The target is guanylate kinase from Bombilactobacillus mellifer.

Target sequence: MKKIIVLTGTSGVGKTTISHYLAAAYHIPAIITHTTRPPRSQEKNGVDYYFETPASFAQQDLIEQVSYAGYRYGSSIQGLQQAWRHANVASIILDPAGAQKYYERLGQRVLFWFIVADVPVLTQRLQQRGDDAVQLKQRLQSQEFLRDLQVPVTLQSIATIIPNNDWRQTQQQLARLVQPLLAQTD

Starting minibinder: DEARLESLYERLEAVLAELRRRLRALRARARRRDDRASPGRPGRSSPIMVRLRTQINIAAVFILRIEESGNPSEESPAARAMERRVRAFLASLD

In silico complex, binder last:
Amino acid sequence: MKKIIVLTGTSGVGKTTISHYLAAAYHIPAIITHTTRPPRSQEKNGVDYYFETPASFAQQDLIEQVSYAGYRYGSSIQGLQQAWRHANVASIILDPAGAQKYYERLGQRVLFWFIVADVPVLTQRLQQRGDDAVQLKQRLQSQEFLRDLQVPVTLQSIATIIPNNDWRQTQQQLARLVQPLLAQTD
Amino acid sequence: DEARLESLYERLEAVLAELRRRLRALRARARRRDDRASPGRPGRSSPIMVRLRTQINIAAVFILRIEESGNPSEESPAARAMERRVRAFLASLD
């Protein structure tokens, strides 16, 4: 059975690090998503995003979508099927609302991984990425940050908690989670 | 007013400590079951463990907001509401 790992968690928990590691260590690709934002000079269609017009975005069979900075972003069944042509397990980073849409649409194919880290670790990582004290304070007060600290009630029974305070311990847990998935593909 | 803020801070720290204690106890029990090769739901966390971990982070965020606030009295109503919800949750575990 083909699977989709949905990675969630607030800023600083290491979702991108885990996503890149899944691709590099286990050949679990992140799916390519859609946007109405114009590509930047280095970005390529079908690699970074599927770059859409508003009309072509609306024609996609979207599993979830959000608006950000005046543009729309979303993931589709077609994008997921494209990743599944090359791997039996794919991944995507979503907020909790997007994760709920995936579960509603795809049911038992969804592996809901909720990434957590202790608050001192989160703040240190955000500062290392360039947040100053004002930016950190604004982020800690934001509705997005607080929202992503929580798991919707409907997803709590299927959640896998992945602590990411110590990267080596996280890698060990990822190996235990992934090895059965890769064995099933045979 | 300063004494009231110190009392709130102490209560929030006590709530955070109790959440961490409950999480440690739950993790210790789960490890014993894994040592016995339990065939449970591999890879999924219990709903209680999910809630404990999220409540710990929420409590820690509110404590940090009070510590970093230029006007901590504005944070007090939200922090007291969070404290009430967490204490109700802890009581539900008994």

The structures here are computed, and so are the outcomes: every change in binding is a prediction, with no measurement behind it.

The first variant, A17P, scores below the starting design. The binder's Ala17 lies in helix 1 and has no steady contact with the target, yet with proline there the complex can no longer be modelled with confidence. Proline lacks the backbone NH that a helix uses for hydrogen bonding, so the likely damage is to the binder's own fold.

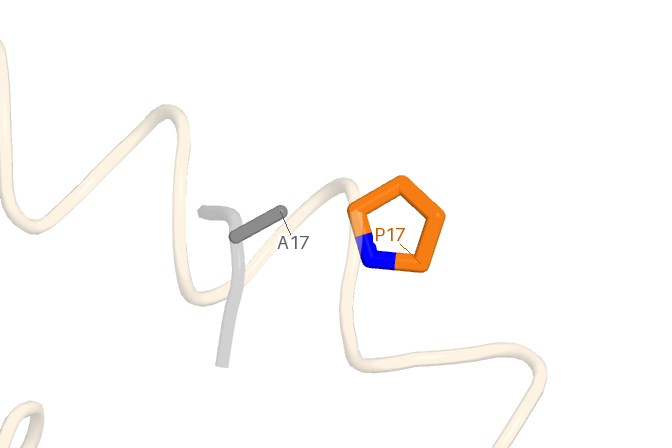
A17P, laid onto the earlier design's pose, has no target residue close enough to draw; in the close-ups, old side chains are gray, new ones orange and target residues blue. In every panel, a dashed line is a polar contact in that particular model; a bond that most other predictions lack is treated as absent in the text.

I66F is computed to be unfavorable. Ile66 belongs to binder helix 2, which supplies most of the interface, but makes no lasting target contact itself. With phenylalanine, the binder's placement becomes uncertain. No lost contact explains this, though the larger ring may fit poorly within the binder.

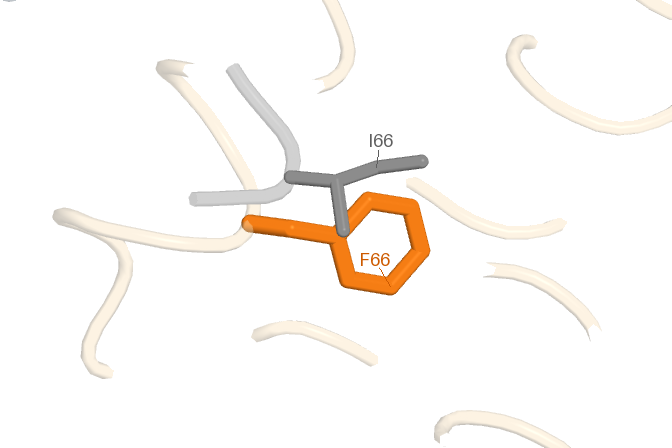
I66F, with no target residue near enough to be drawn.

With R44Y+E75D, the modelled interface deteriorates sharply. Both are loop positions in the binder: Arg44 rests against the target's Ile158, and Glu75 only grazes the target's Gln141. The variant has no reliable pose. Replacing flexible arginine with a ring at a real contact is the more obvious suspect, but the two effects cannot be separated.

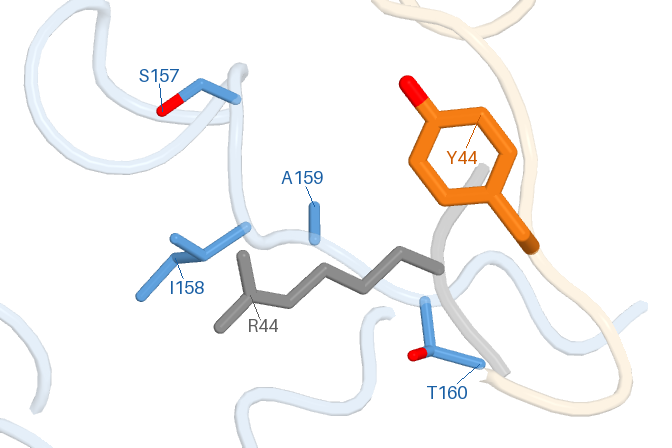
R44Y beside target residues Ser157, Ile158, Ala159 and Thr160.

R51T+A60S+S69Q scores far below the starting design. In binder helix 2, Arg51 lies against the target's Gln156 and Ala60 against its Val119, while loop residue Ser69 just brushes the target's Lys137. No convincing complex emerges. Threonine has less reach than arginine, and serine puts a hydroxyl next to a nonpolar side chain, so either could contribute.

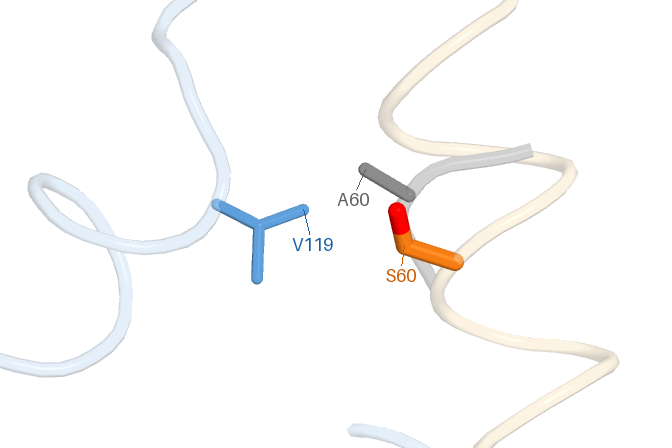
A60S and the target's Val119.

S46N+G70D scores above the starting design and becomes the incumbent, the design on which further mutations are made. Binder loop position 46 has no steady target contact before or after, and position 70 gives up a faint one with the target's Lys137. The contacts do not explain the gain. Both new side chains can stabilize turns, so an effect on loop shape is possible.

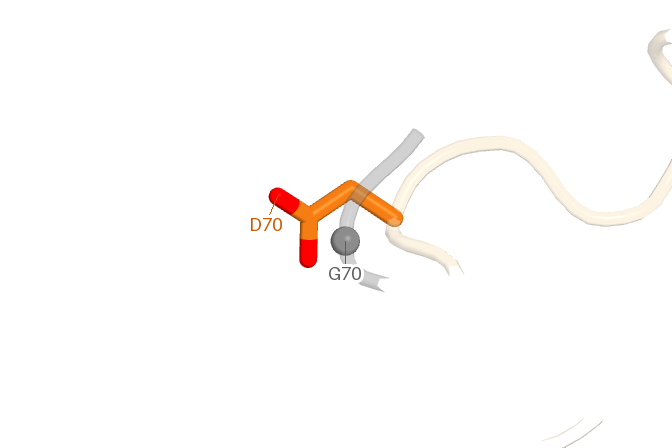
G70D, with no target residue within drawing range.

N57R is computed to be strongly unfavorable. The binder's Asn57, in helix 2, hydrogen-bonds to the backbone of the target's Ala117 and sits against its Val119 and Leu149. Arginine leaves the binding mode unresolved. It can donate hydrogen bonds too, but a long, charged side chain is probably a poor match for a close backbone partner with nonpolar neighbors.

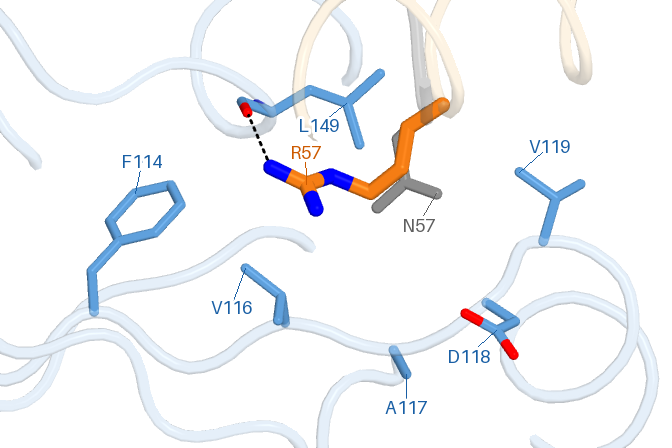
N57R among target residues Phe114, Val116, Ala117, Asp118, Val119 and Leu149.

The modelled interface deteriorates with S45R+Q55N+E68S, and the incumbent stays. Of these binder residues, Gln55 has no steady target contact and Glu68 only skims the target's Lys137. Ser45 is much more involved: its backbone pairs with that of the target's Ala159, and it both hydrogen-bonds to the backbone of the target's Ile161 and nestles against that residue. The variant cannot be placed confidently, perhaps because arginine is too large for this close approach.

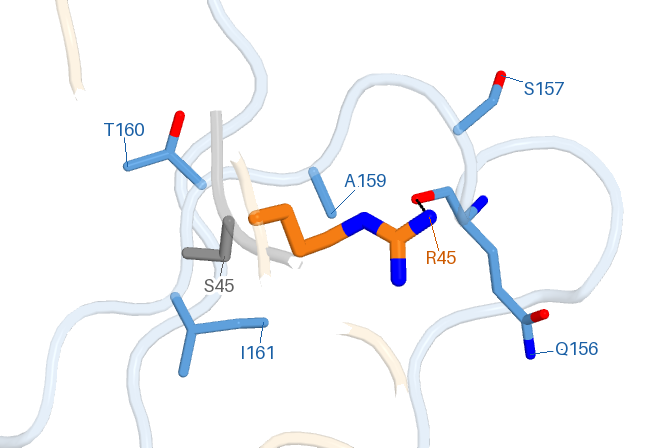
S45R near target residues Gln156, Ser157, Ala159, Thr160 and Ile161.

R65L is computed to be favorable and is carried forward. Arg65, in binder helix 2, hydrogen-bonds to the backbone of the target's Leu140 and Gln141 and leans on Gln141. Leucine gives up the hydrogen bonds and lies against both residues instead, while the binder's Asn57 loses touch with the target's Leu149. A plausible reading is that this spot has little need of arginine's polar tip, which is costly to strip of water, and that leucine suits a helix and a nonpolar neighbor well.

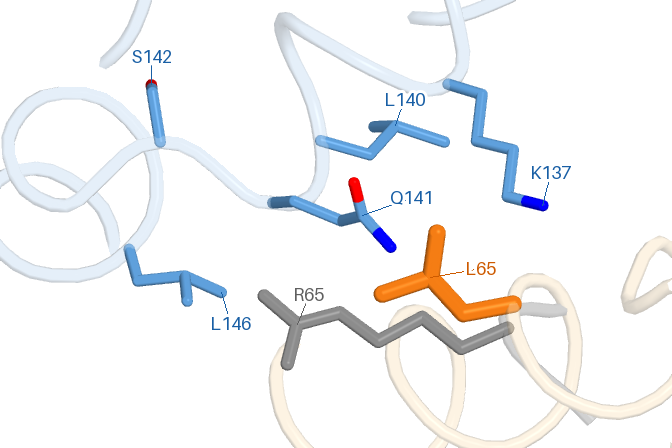
R65L with target residues Lys137, Leu140, Gln141, Ser142 and Leu146.

P47S+V50W+L64Y scores below the incumbent. All three lie in binder helix 2. Position 47 loses its contact with the target's Ser157, while Trp50 still meets the target's Val151 and Ile161, and Tyr64 its Leu140. The pose shifts, however. The binder's Arg53 gains a salt bridge to the target's Asp118, and Asn57 a hydrogen bond to the backbone of the target's Val119. In exchange, binder residues Arg44 and Thr54 leave the target's Ile158 and Phe114, respectively, and Ser45 loses its hydrogen bond to Ile161. The bulkier rings may push the helix out of its seat.

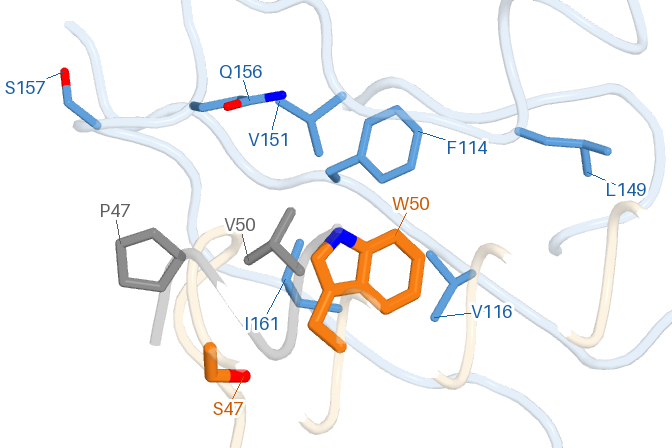
V50W and P47S, with target residues including Phe114, Val151, Ser157 and Ile161.

With G43R+S45Y, the modelled interface deteriorates badly. The backbone of the binder's Gly43 hydrogen-bonds to the target's Thr160, so Gly43 and Ser45 together hold this loop along the edge of a target strand. With large side chains at both, no dependable pose is found. Crowding is a reasonable guess, though this pair alone cannot say which position objects.

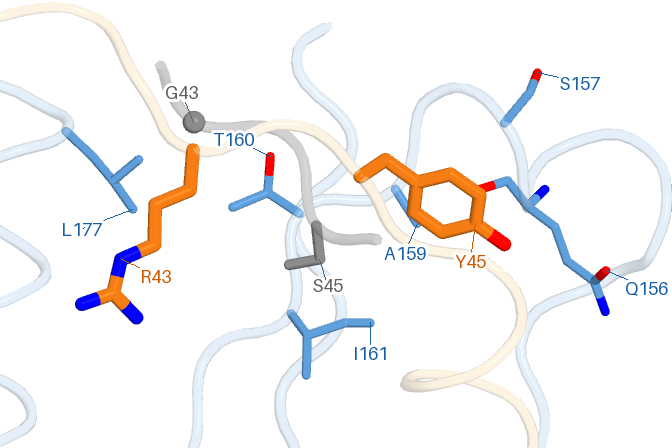
S45Y and G43R, with target residues including Ala159, Thr160, Ile161 and Leu177.

T54S scores above the incumbent and replaces it. Thr54, in binder helix 2, touches the target's Phe114, Leu149 and Gln150. Serine keeps the Gln150 contact and forms a hydrogen bond to the backbone of Leu149. Elsewhere on the binder, Val50 now reaches the target's Phe114 and Asn57 regains Leu149, although Phe62 slips away from the target's Leu146. Removing a methyl group seems to let the hydroxyl find a backbone partner and its neighbors settle in.

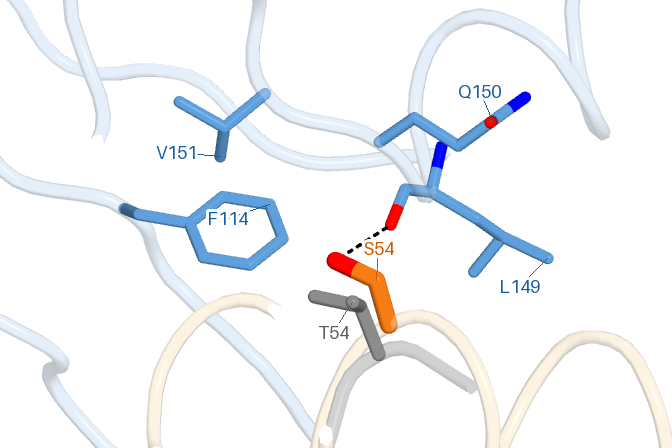
T54S facing target residues Phe114, Leu149, Gln150 and Val151.

G43R+P47R scores about level with the incumbent and is not kept. The binder's Arg43 lacks glycine's hydrogen bond to the target's Thr160 and only brushes its Ser157 and Ile158. At binder position 47, arginine keeps proline's contact with the target's Gln156 but not with Ser157. The binder loop rearranges: Arg44 leaves Ile158, Ser45 loses its hydrogen bonds to the target's Ala159 and Ile161, and Asn46 forms new ones to the backbone of Gln156 and Ala159. One set of anchors apparently substitutes for another. Since Arg43 is tolerated here, suspicion for the earlier G43R+S45Y result shifts toward the tyrosine.

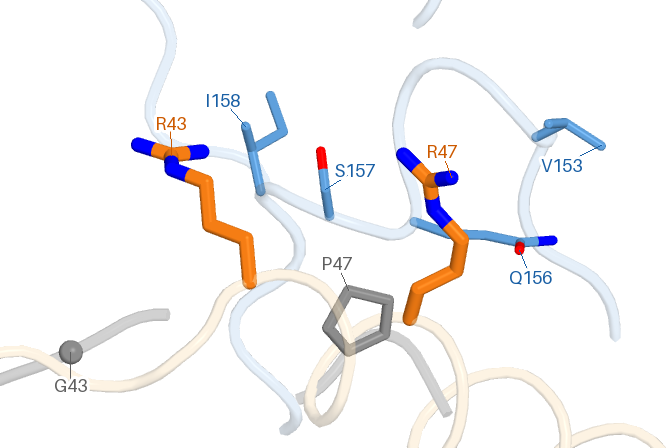
P47R and G43R near target residues Val153, Gln156, Ser157 and Ile158.

R44K+N57D+L65A is computed to be roughly neutral, so the incumbent stands. The binder's Lys44 lies against the target's Ile158 just as arginine does. Asp57 keeps the target's Leu149 but loses Val119 and the hydrogen bond to Ala117, and Ala65 trades leucine's contacts for a slight touch of the target's Gln141. Binder residues Val50, Arg53 and Val61 also lose contact with the target's Phe114, Ile161 and Val119, respectively. A new salt bridge from Arg53 to the target's Asp118 may offset these losses.

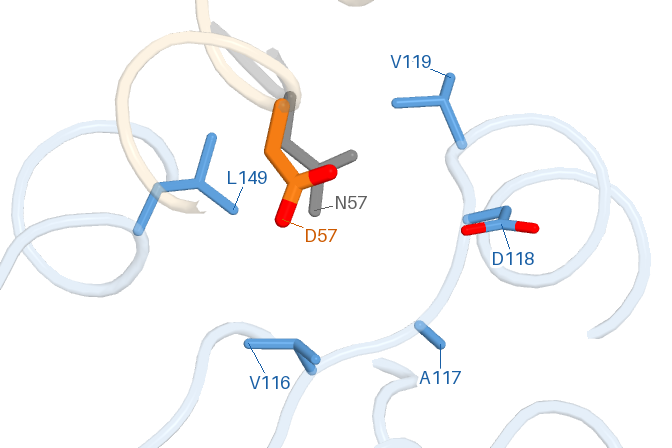
N57D with target residues Val116, Ala117, Asp118, Val119 and Leu149.

V50W+N57M scores far below the incumbent, and its position on the target is uncertain. The binder's Val50 fits among the target's Phe114, Val151, Ala159 and Ile161, a nonpolar hollow that is probably too small for tryptophan, as the earlier shifted pose also suggests. Methionine at binder position 57 is longer than asparagine and cannot reproduce its side-chain hydrogen bonding. Both mutations may share the blame.

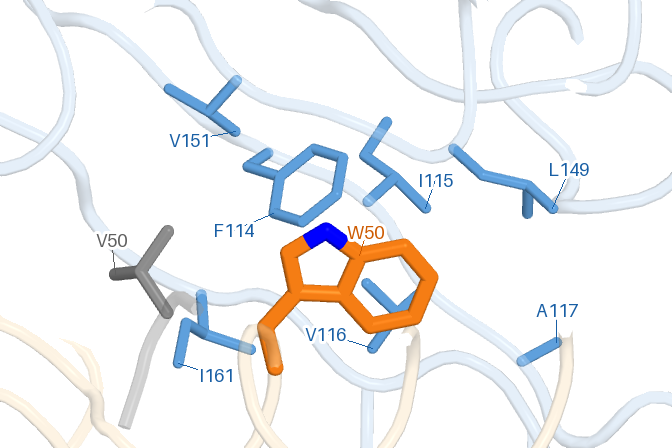
V50W, laid onto the earlier design's pose, with target residues including Phe114, Val116, Val151 and Ile161.

G40Y+S45V+R51S is computed to be highly unfavorable, again with no trustworthy pose. The binder's Gly40 is a loop residue in only glancing contact with the target's Arg176. Valine removes the hydroxyl of binder Ser45 beside the target's Ile161, and serine at binder position 51 may be too short to reach the target's Gln156. Every replacement of Ser45 or Arg51 so far has come in a losing variant, though always alongside other mutations.

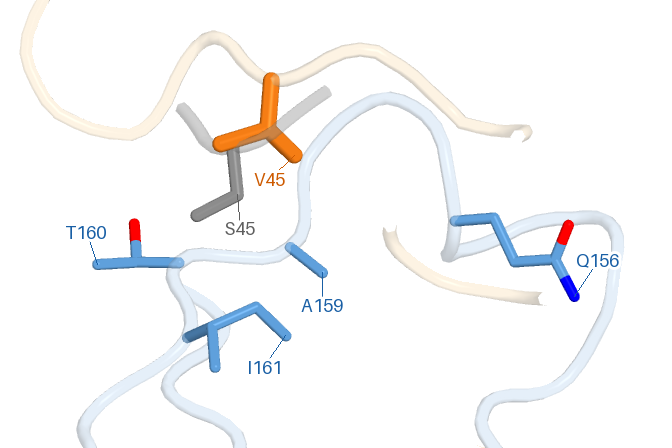
S45V next to target residues Gln156, Ala159, Thr160 and Ile161.

The modelled interface improves with R53V+N57H+F62Y, which becomes the incumbent. All three are in binder helix 2. Val53 keeps arginine's contact with the target's Ile161 and adds its Val116. His57 preserves the hydrogen bond to the backbone of the target's Ala117 and rests on Val116 in place of Val119 and Leu149. Tyr62 makes proper contact with the target's Leu146, which phenylalanine only skims. Meanwhile, binder Val50 exchanges the target's Phe114 for Gln156, and binder Leu64 takes over the target's Val119 from Val61. Better coverage of nonpolar surface, with the hydrogen bond intact, could explain the gain, but no one mutation can be credited.

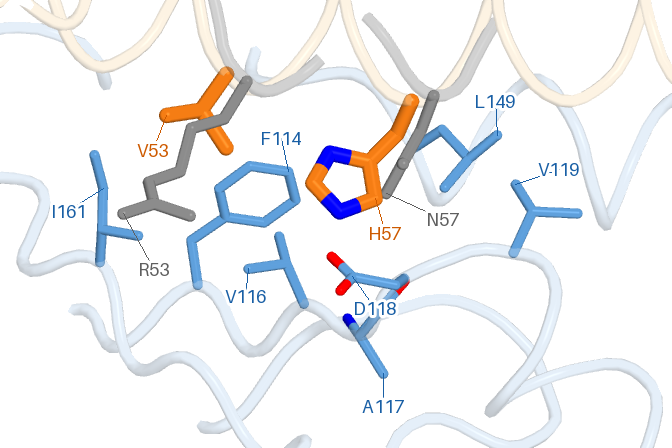
N57H and R53V, with target residues including Val116, Ala117, Val119, Leu149 and Ile161.

V53S scores below the incumbent. Where the binder's valine fits against the target's Val116 and Ile161, serine hardly reaches either. Binder residues Met49 and Leu64 also lose the target's Ile161 and Val119, respectively, and a contact gained between binder Ser54 and the target's Gln150 does not make up for it. This isolated change suggests that position 53 needs enough carbon to cover the patch, which valine supplies and arginine's stem supplies in part.

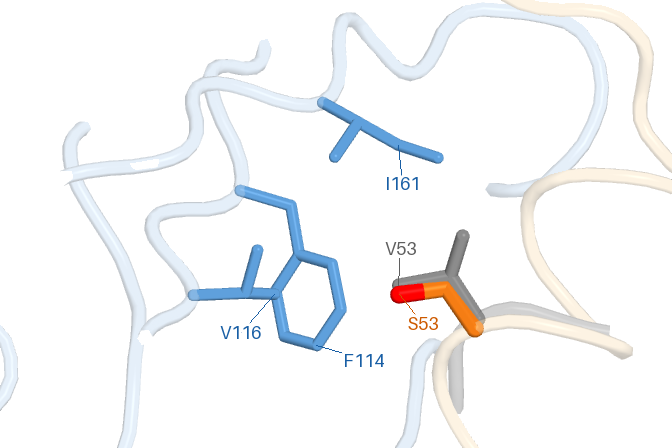
V53S opposite target residues Phe114, Val116 and Ile161.

A81E leaves the modelled interface essentially unchanged and is not adopted. Position 81 lies in binder helix 3, and neither alanine nor glutamate has a steady target contact there, which fits the lack of effect.

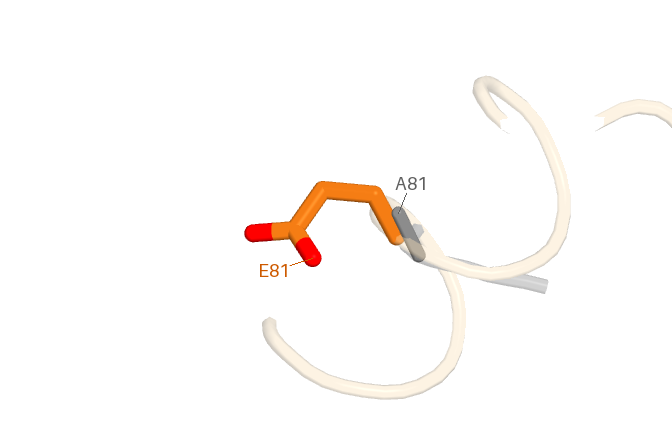
A81E, with no target residue close enough to appear.

The best design overall therefore carries S46N+R53V+T54S+N57H+F62Y+R65L+G70D. It scores far above the starting design, and its interface is predicted with confidence.

Final sequence: DEARLESLYERLEAVLAELRRRLRALRARARRRDDRASPGRPGRSNPIMVRLVSQIHIAAVYILLIEESDNPSEESPAARAMERRVRAFLASLD

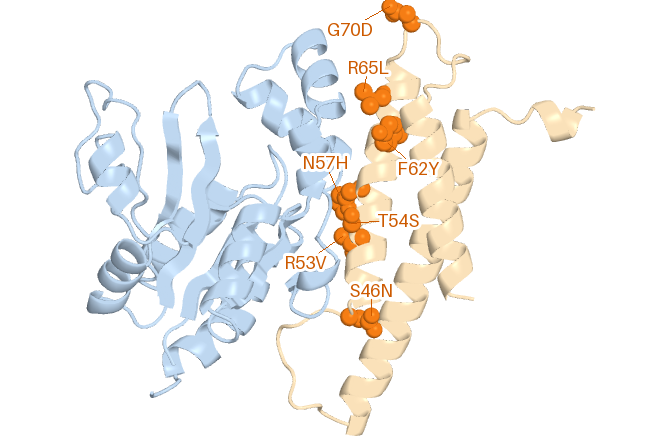
The final complex, with the target pale blue, the binder pale orange and the side chains that differ from the start as orange spheres.

The predictions favor a binder that meets this target with one loop and one helix face. In the loop, the binder's Gly43 and Ser45 hydrogen-bond along the target's Ala159, Thr160 and Ile161, while arginine or lysine at 44 covers its Ile158. Serine is the safest choice at 45, and Arg51 is worth keeping against the target's Gln156, although neither was changed alone.

Along binder helix 2, the models prefer compact nonpolar side chains at 50 and 53, over the target's Val116, Val151 and Ile161. They favor small or medium polar residues where target backbone is available: serine at 54 for Leu149, and histidine or asparagine at 57 for Ala117. Farther along, the binder's Ile58 covers the target's Leu149 and Gln150, Ala60 and Leu64 its Val119, Tyr62 its Leu146, and Val61 and Leu65 its Leu140, with leucine preferred to arginine at 65.

The changes to avoid, by these predictions, are arginine at binder position 57, serine at 53 and, less certainly, tryptophan at 50. Proline at 17 and phenylalanine at 66 are also disfavored, even though neither position contacts the target steadily in the starting design.